Interviewer: The target is the sulfur carrier protein ThiS from Succinimonas: MKIQLNGKSVETGAGTLKALLETLPDLPEHYAVALNDEIIPKERLNAAELHEGDAVEVFSFMAGGAF

The starting nanobody, numbered sequentially along its chain, is: QVQLVESGGGLVQAGGSLRLSCAASGRTFSIKVMGWFRQAPGKEREIVGAIHVRFGFTYYADSVRGRVTISRDYAQNTVYLQMNSLKPEDTAVYYCAALLVVDTYGLDKPGRYDYWGQGTQVTVSS

Structure prediction before any mutation:
């Protein structure tokens, strides 16, 4: 499926936010994630399903790798 | 386009307080992160703190943690930096910065920010 990740179109086989985040290199220990402009707490990541055209924003103030 | 204007700087004695303001105008709905930075003479520009505008998450540099607070007035498109227990080492020009697209980590880096104010001088006397 095709989604928006931090403003970029990406193809992913991930069905959930948790699966998507596990594919990200250098994810900082302290991050926040939003799905379609709604913050998803870490305990709900495996229940947050991804659909075609979803917008995901992952951010952290700590230094890390680029997407 | 986004324009940023800082105000509230001045001379203050050590131990004092100042509240800086950053007024944003233009495409303010596009702003994702607002940052406060400072630059002392002969030093690199460094982060003081930042706020994710929509979600309210804040970050503060270790050198100021516990002494500063960032807040926002959504109605006026204004971000504030409340600084308490000021020290002579806090003397610097303070800049407001705006980031429109979050496409990386490390939002404590000045190179990540798209728009900058002209700065306001804060001078802390001993």
């Amino acid at each position: 499926m095709k989604i928006q990740l931090n403003g970029k179109s990406v193809e992913t086989g991930a069905g959930t936010l948790k699966a998507l985040l596990e594919t990200l290199p250098d994810l900082p220990e302290h991050y926040a994630v939003a799905l379609n402009d709604e913050i998803i707490p870490k305990e709900r990541l495996n229940a947050a399903e991804l659909h075609e055209g979803d917008a995901v924003e992952v951010f952290s103030f700590m230094a890390g790798g680029a997407f | 386009q986004v324009q940023l204007v800082e105000s509230g700087g001045g001379l203050v004695q050590a131990g004092g307080s100042l509240r800086l303001s950053c007024a944003a105008s233009g495409r303010t709905f596009s702003i994702k992160v607002m940052g406060w930075f400072r630059q002392a003479p002969g030093k690199e520009r460094e982060i003081v703190g930042a706020i994710h505008v929509r979600f309210g998450f804040t970050y503060y540099a270790d050198s100021v943690r516990g002494r500063v607070t960032i807040s926002r007035d959504y109605a006026q498109n204004t971000v504030y930096l409340q600084m308490n227990s000021l020290k002579p080492e806090d003397t610097a020009v303070y800049y407001c910065a705006a980031l429109l697209v979050v496409d990386t980590y490390g939002l404590d880096k000045p190179g990540r920010y798209d728009y900058w104010g002209q700065g306001t001088q804060v001078t802390v006397s001993s």

Designer: Every structure and outcome here comes from computation, not from measurement.

Interviewer: What does Y59T do in the binder's CDR2?

Designer: It is expected to hurt. Tyr59 rests against the target's Phe61 and Met62, and with the smaller threonine the complex has no reliable predicted arrangement.

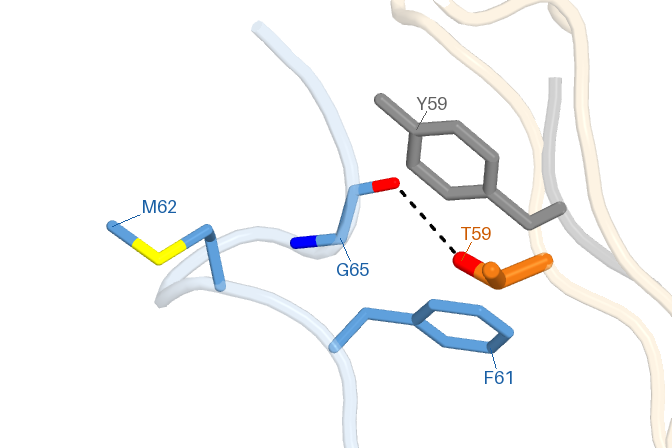
Y59T beside the target's Phe61, Met62 and Gly65, with the old side chain gray, the new one orange and target residues blue. Only one of the repeated predictions is pictured each time, with dashes for its possible hydrogen bonds; the description keeps to bonds found in a majority of the models.

Interviewer: And Y59I?

Designer: That is predicted to impair binding too. Isoleucine is more hydrophobic than threonine, yet the binder's placement is again uncertain, so greasiness alone apparently cannot replace the ring against Phe61 and Met62.

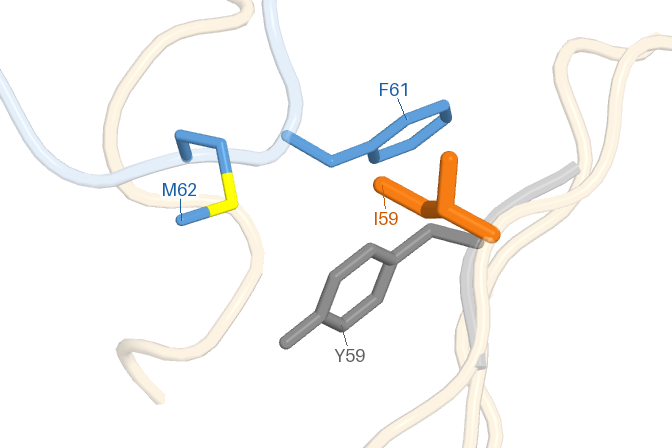
Y59I laid onto the parent's pose, near the target's Phe61 and Met62.

Interviewer: What about G106I, in CDR3?

Designer: It is computed to be unfavorable. Gly106 forms a backbone hydrogen bond with the target's Met62, and the candidate has no dependable pose. A bulky, branched side chain may crowd that close approach or restrict the loop's shape.

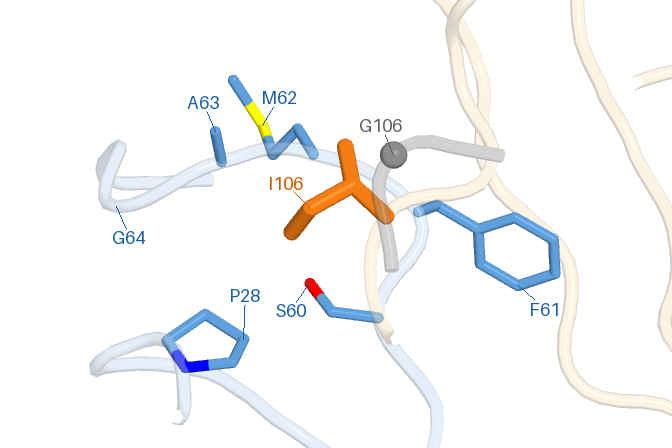
G106I near the target's Pro28 and the stretch from Ser60 to Gly64.

Interviewer: How does F57G fare in CDR2?

Designer: The modelled interaction gets weaker, with no convincing docking. The binder's Phe57 covers the target's Ala32, Ile39 and Phe59, and glycine presumably leaves that hydrophobic patch bare.

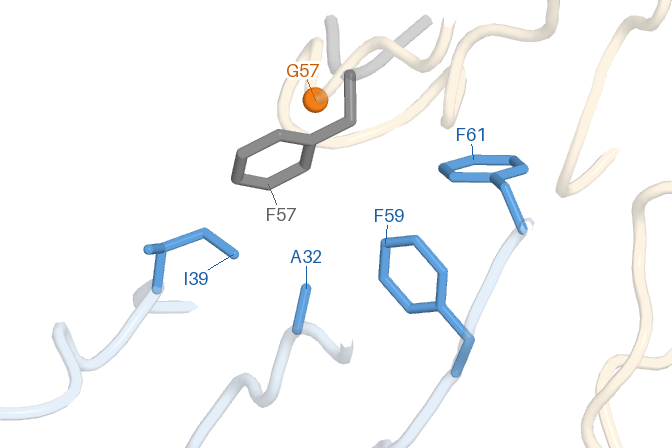
F57G with the target's Ala32, Ile39, Phe59 and Phe61.

Interviewer: What happens with L107M in CDR3?

Designer: It is predicted to improve binding greatly, and becomes the parent. Leucine lies against the target's Ser60 and Phe61. Methionine keeps the backbone hydrogen bond to Phe61 and touches both that ring and Phe59, perhaps because its flexible chain fits aromatic surfaces well. The binder's Lys32 also gains a salt bridge to the target's Glu57, though Tyr105 gives up some packing.

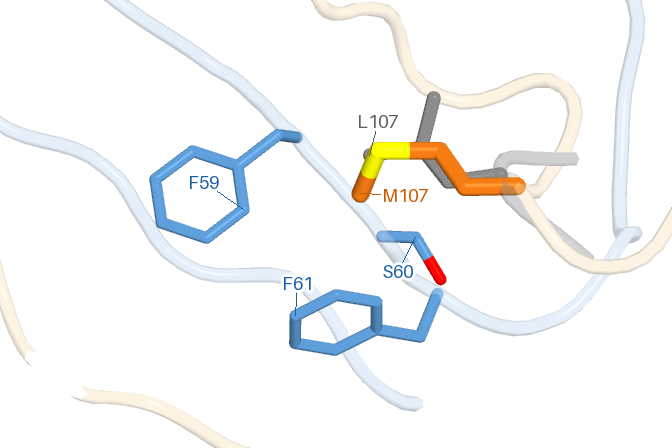
L107M beside the target's Phe59, Ser60 and Phe61.

Interviewer: And Y59G on that parent?

Designer: This is expected to help, so it is carried forward. Glycine only grazes the target's Phe61 and Met62, but framework Ile47 now reaches Met62, and the binder's Val101 and Val102 meet the target's Asn6. Removing the ring may let the binder settle differently. Threonine and isoleucine were tried before Met107 arrived, so the contrast could reflect either the side chain or the background.

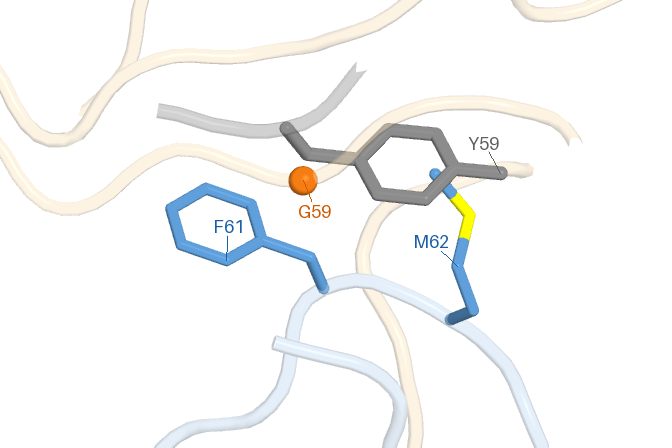
Y59G near the target's Phe61 and Met62.

Interviewer: What does T104L do in CDR3?

Designer: It is predicted to be damaging. Thr104 hydrogen-bonds to the target's Asn6, Val58 and Ser60, partly through its backbone. Leucine trades those bonds for packing against Leu27, Pro28, Val58 and Phe59, which seems insufficient compensation.

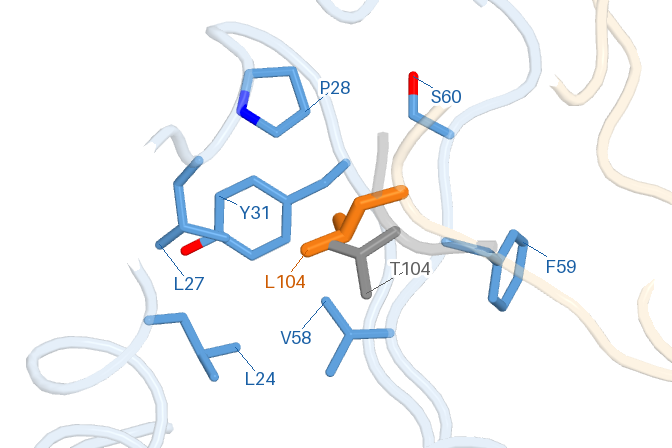
T104L among target residues including Leu27, Pro28, Val58 and Phe59.

Interviewer: And T104W?

Designer: It is predicted to be tolerated, with little net change, so the parent stays. Tryptophan also loses threonine's bonds, but it extends over the target's Leu24, Leu27, Pro28, Val58 and Phe59 and hydrogen-bonds to the backbone of Pro25. Those gains plausibly balance the loss.

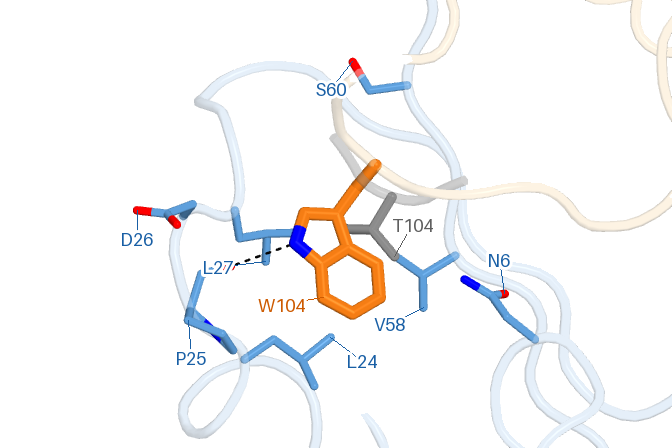
T104W with the target's Asn6, Leu24 to Leu27, Val58 and Ser60.

Interviewer: What about T104A?

Designer: The modelled interaction stays about the same, and the parent is kept. Alanine preserves the backbone bonds to the target's Val58 and Ser60, so threonine's hydroxyl looks dispensable. This position seems to accept either a small residue that keeps those bonds or a large one that makes its own.

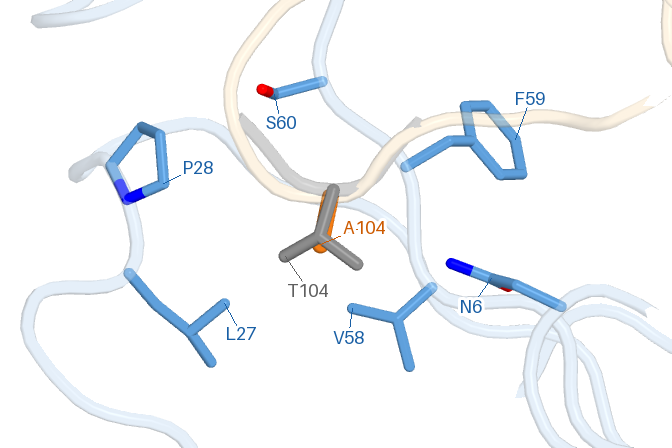
T104A near the target's Asn6, Val58 and Ser60.

Interviewer: How does the pair T104I/Y105V do?

Designer: Together they are expected to hurt. Ile104 touches the target's Pro28 and Val58 without threonine's hydrogen bonds. Tyr105 had packed against Pro25 and Pro28 and bonded to the Pro25 backbone, whereas valine finds no lasting partner. Neighboring backbone bonds to Ser60 also disappear, and either mutation could be responsible.

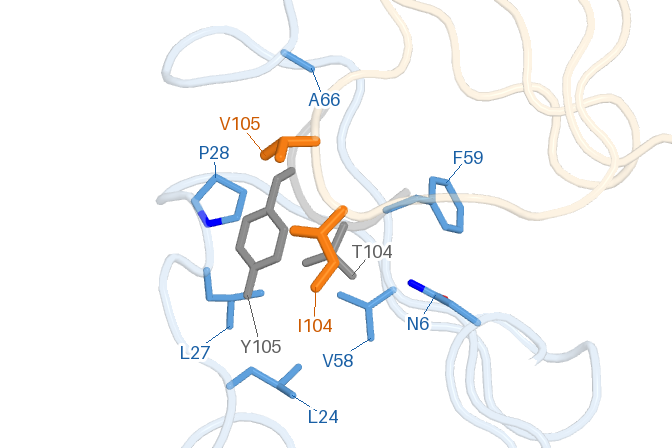
T104I/Y105V with target residues including Pro28 and Val58.

Interviewer: And V33A/T104W, which changes CDR1 and CDR3?

Designer: The modelled interaction gets stronger, making this the parent. Val33 only brushed the target's Phe61, and alanine makes no stable contact. Trp104 lies against Leu24, Leu27, Pro28 and Val58, bonding to Pro25 and, through its backbone, Ser60. The binder's Tyr105 gains a hydrogen bond to Asp26, while Lys32 loses its salt bridge. Since T104W alone was neutral, trimming Val33 may help the tryptophan-bearing loop settle, but V33A is untested alone.

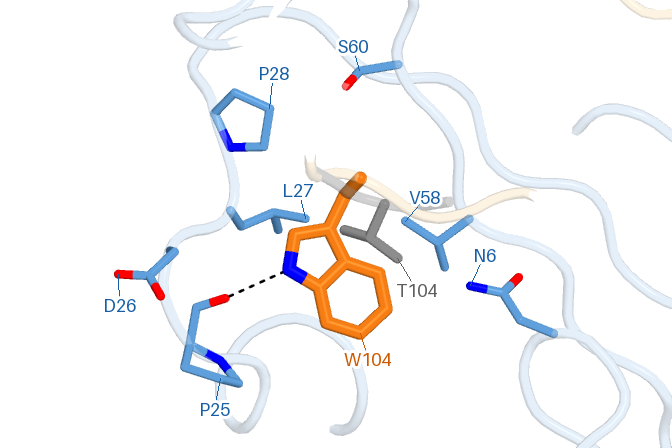
T104W with the target's Pro25 to Pro28, Val58 and Ser60.

Interviewer: What follows from W104L/M107I?

Designer: Predicted binding is severely impaired. Leu104 retains hydrophobic contacts but loses the target's Leu24 and the bonds to Pro25 and Ser60. Ile107 still touches Phe61, but loses Phe59, Ser60 and the backbone bond to Phe61. Both sites lose polar anchoring, though their shares of the damage cannot be separated.

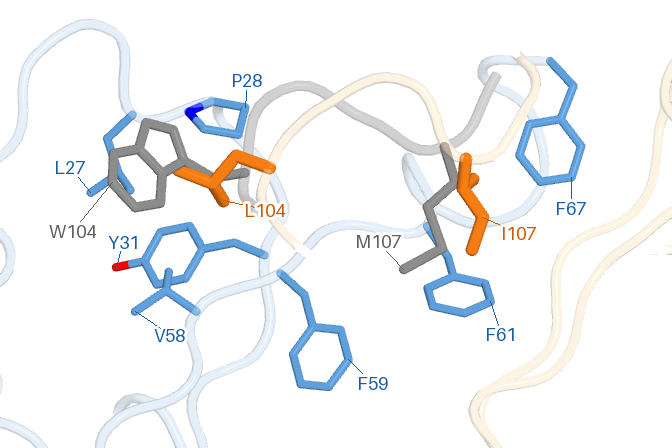
W104L/M107I among target residues including Leu27, Pro28, Phe59 and Phe61.

Interviewer: What about I51R in CDR2?

Designer: It is computed to be roughly neutral and is not kept. Ile51 scarcely meets the target's Phe61, and arginine has no consistent partner, so this position probably contributes little directly.

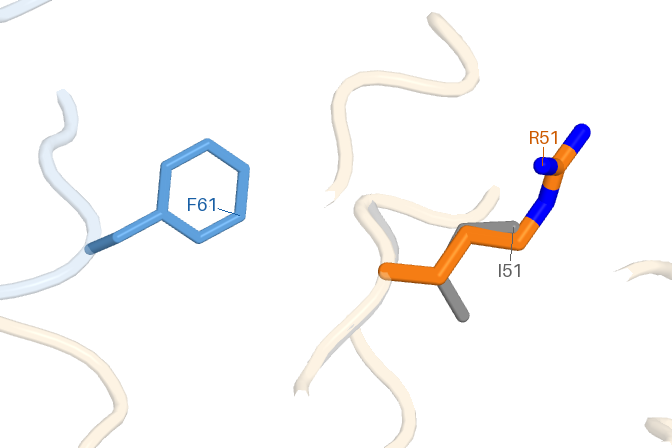
I51R near the target's Phe61.

Interviewer: And D103E in CDR3?

Designer: That is computed to be unfavorable. Glutamate keeps aspartate's charge and its backbone bond to the target's Ser60, even adding a hydrogen bond to Asn6. However, the binder's Trp104 loses its bond to Ser60, Ile47 leaves Met62, and Phe57 leaves Phe61. The longer side chain may shift the loop.

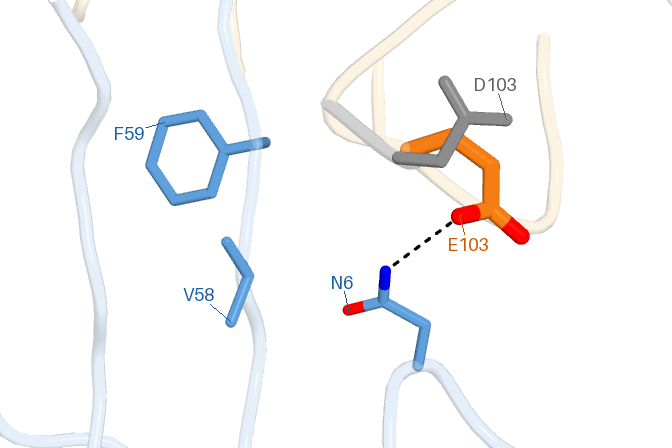
D103E beside the target's Asn6, Val58 and Phe59.

Interviewer: How does V102S/M107P fare in CDR3?

Designer: The modelled interaction gets much weaker. Ser102 replaces valine's packing on the target's Glu57 and Phe59 with a hydrogen bond to Glu57. Pro107 touches Phe61 and Phe67, but proline has no backbone NH to donate, and the bond to Phe61 vanishes. So do backbone bonds from the binder's Trp104, Gly106 and Asp108. This candidate cannot apportion the loss between its mutations.

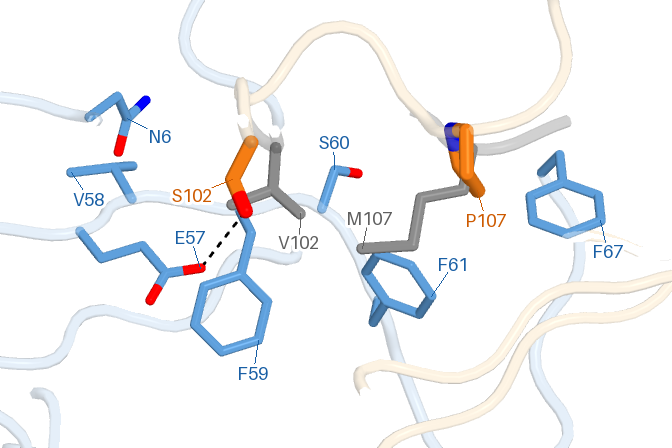
V102S/M107P with the target's Asn6, Glu57 to Phe61, and Phe67.

Interviewer: And V102S alone?

Designer: By itself it is predicted to be very damaging. Serine keeps the backbone bond to the target's Asn6 but no longer packs against Glu57 and Phe59, suggesting that valine's nonpolar bulk matters. The pair's decline therefore need not have come from proline.

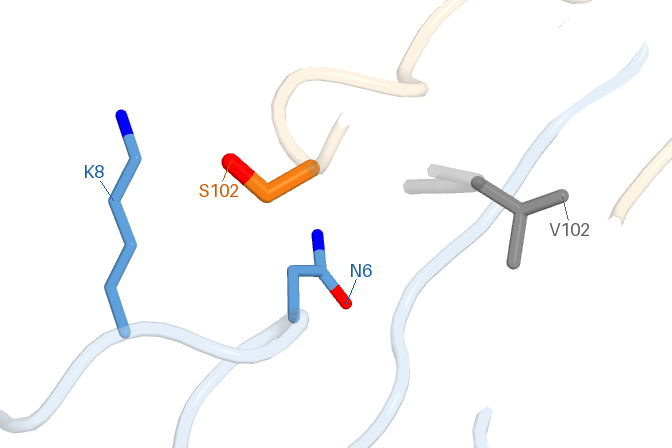
V102S near the target's Asn6 and Lys8, with the parent laid onto the new pose.

Interviewer: What does K32E/Y105F do, in CDR1 and CDR3?

Designer: It is expected to hurt. The binder's Lys32 only skims the target's Glu57, but glutamate puts a like charge close by. Phe105 still rests on the target's Asp26, yet loses tyrosine's hydrogen bonds to Asp26 and Pro25. Repulsion, the missing hydroxyl or both could explain it.

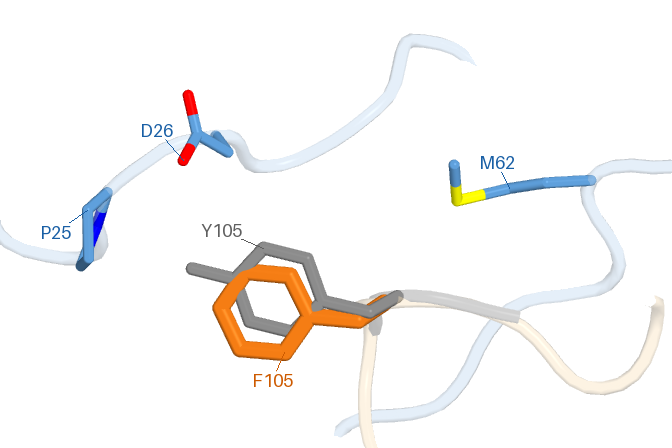
Y105F with the target's Pro25, Asp26 and Met62.

Interviewer: And D103G?

Designer: It is predicted to impair binding. The backbone bond to the target's Ser60 survives, so this residue's own contacts do not explain the result. As with glutamate, the binder's Ile47, Phe57 and Trp104 lose contacts, hinting that aspartate helps hold the loop's shape.

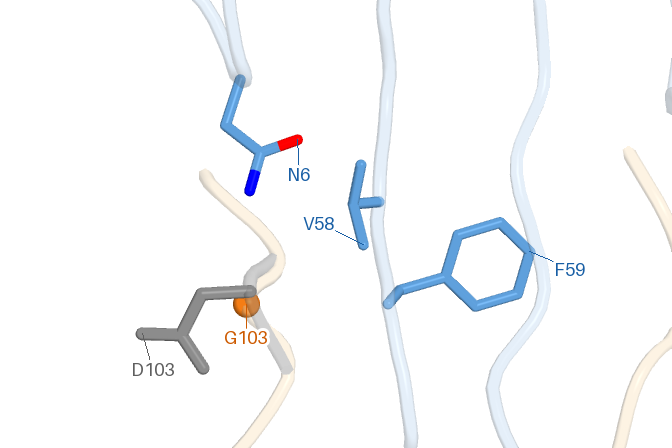
D103G beside the target's Asn6, Val58 and Phe59.

Interviewer: Which design comes out best overall?

Designer: The one carrying V33A/Y59G/T104W/L107M, which has a confidently modelled interface and is predicted to bind far better than the start: QVQLVESGGGLVQAGGSLRLSCAASGRTFSIKAMGWFRQAPGKEREIVGAIHVRFGFTGYADSVRGRVTISRDYAQNTVYLQMNSLKPEDTAVYYCAALLVVDWYGMDKPGRYDYWGQGTQVTVSS

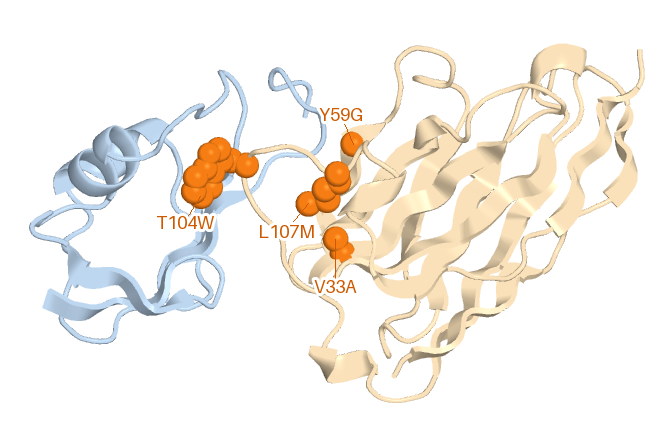
The whole final complex, with the target pale blue, the binder pale orange and side chains that differ from the start as orange spheres.

Interviewer: So what does this target want from a binder?

Designer: The predictions favor a CDR3 that hydrogen-bonds through its backbone to the target's Ser60 and Phe61, with hydrophobic side chains packed around Phe59 and Phe61. On the binder, that means nonpolar Val102, Asp103, compact Gly106 and flexible Met107. Trp104, paired with Ala33, covers the target's Leu24, Leu27 and Pro28, while Tyr105 bonds to Pro25 and Asp26.

In CDR2, the favored design has Phe55 and Phe57 over the target's Ile39 and Phe59, with His52 and Arg54 meeting the acidic Glu57 and Asp37, although of these only Phe57 was varied. Glycine is preferred over tyrosine at binder position 59 once Met107 is present.

The predictions discourage serine at binder position 102, replacing Asp103 with glutamate or glycine, adding bulk at 106, stripping the ring from 57, and trading hydrogen bonds for aliphatic packing at 104. Isoleucine or proline at 107, an acid at 32 and losing Tyr105 also look risky, though each appears only alongside another mutation.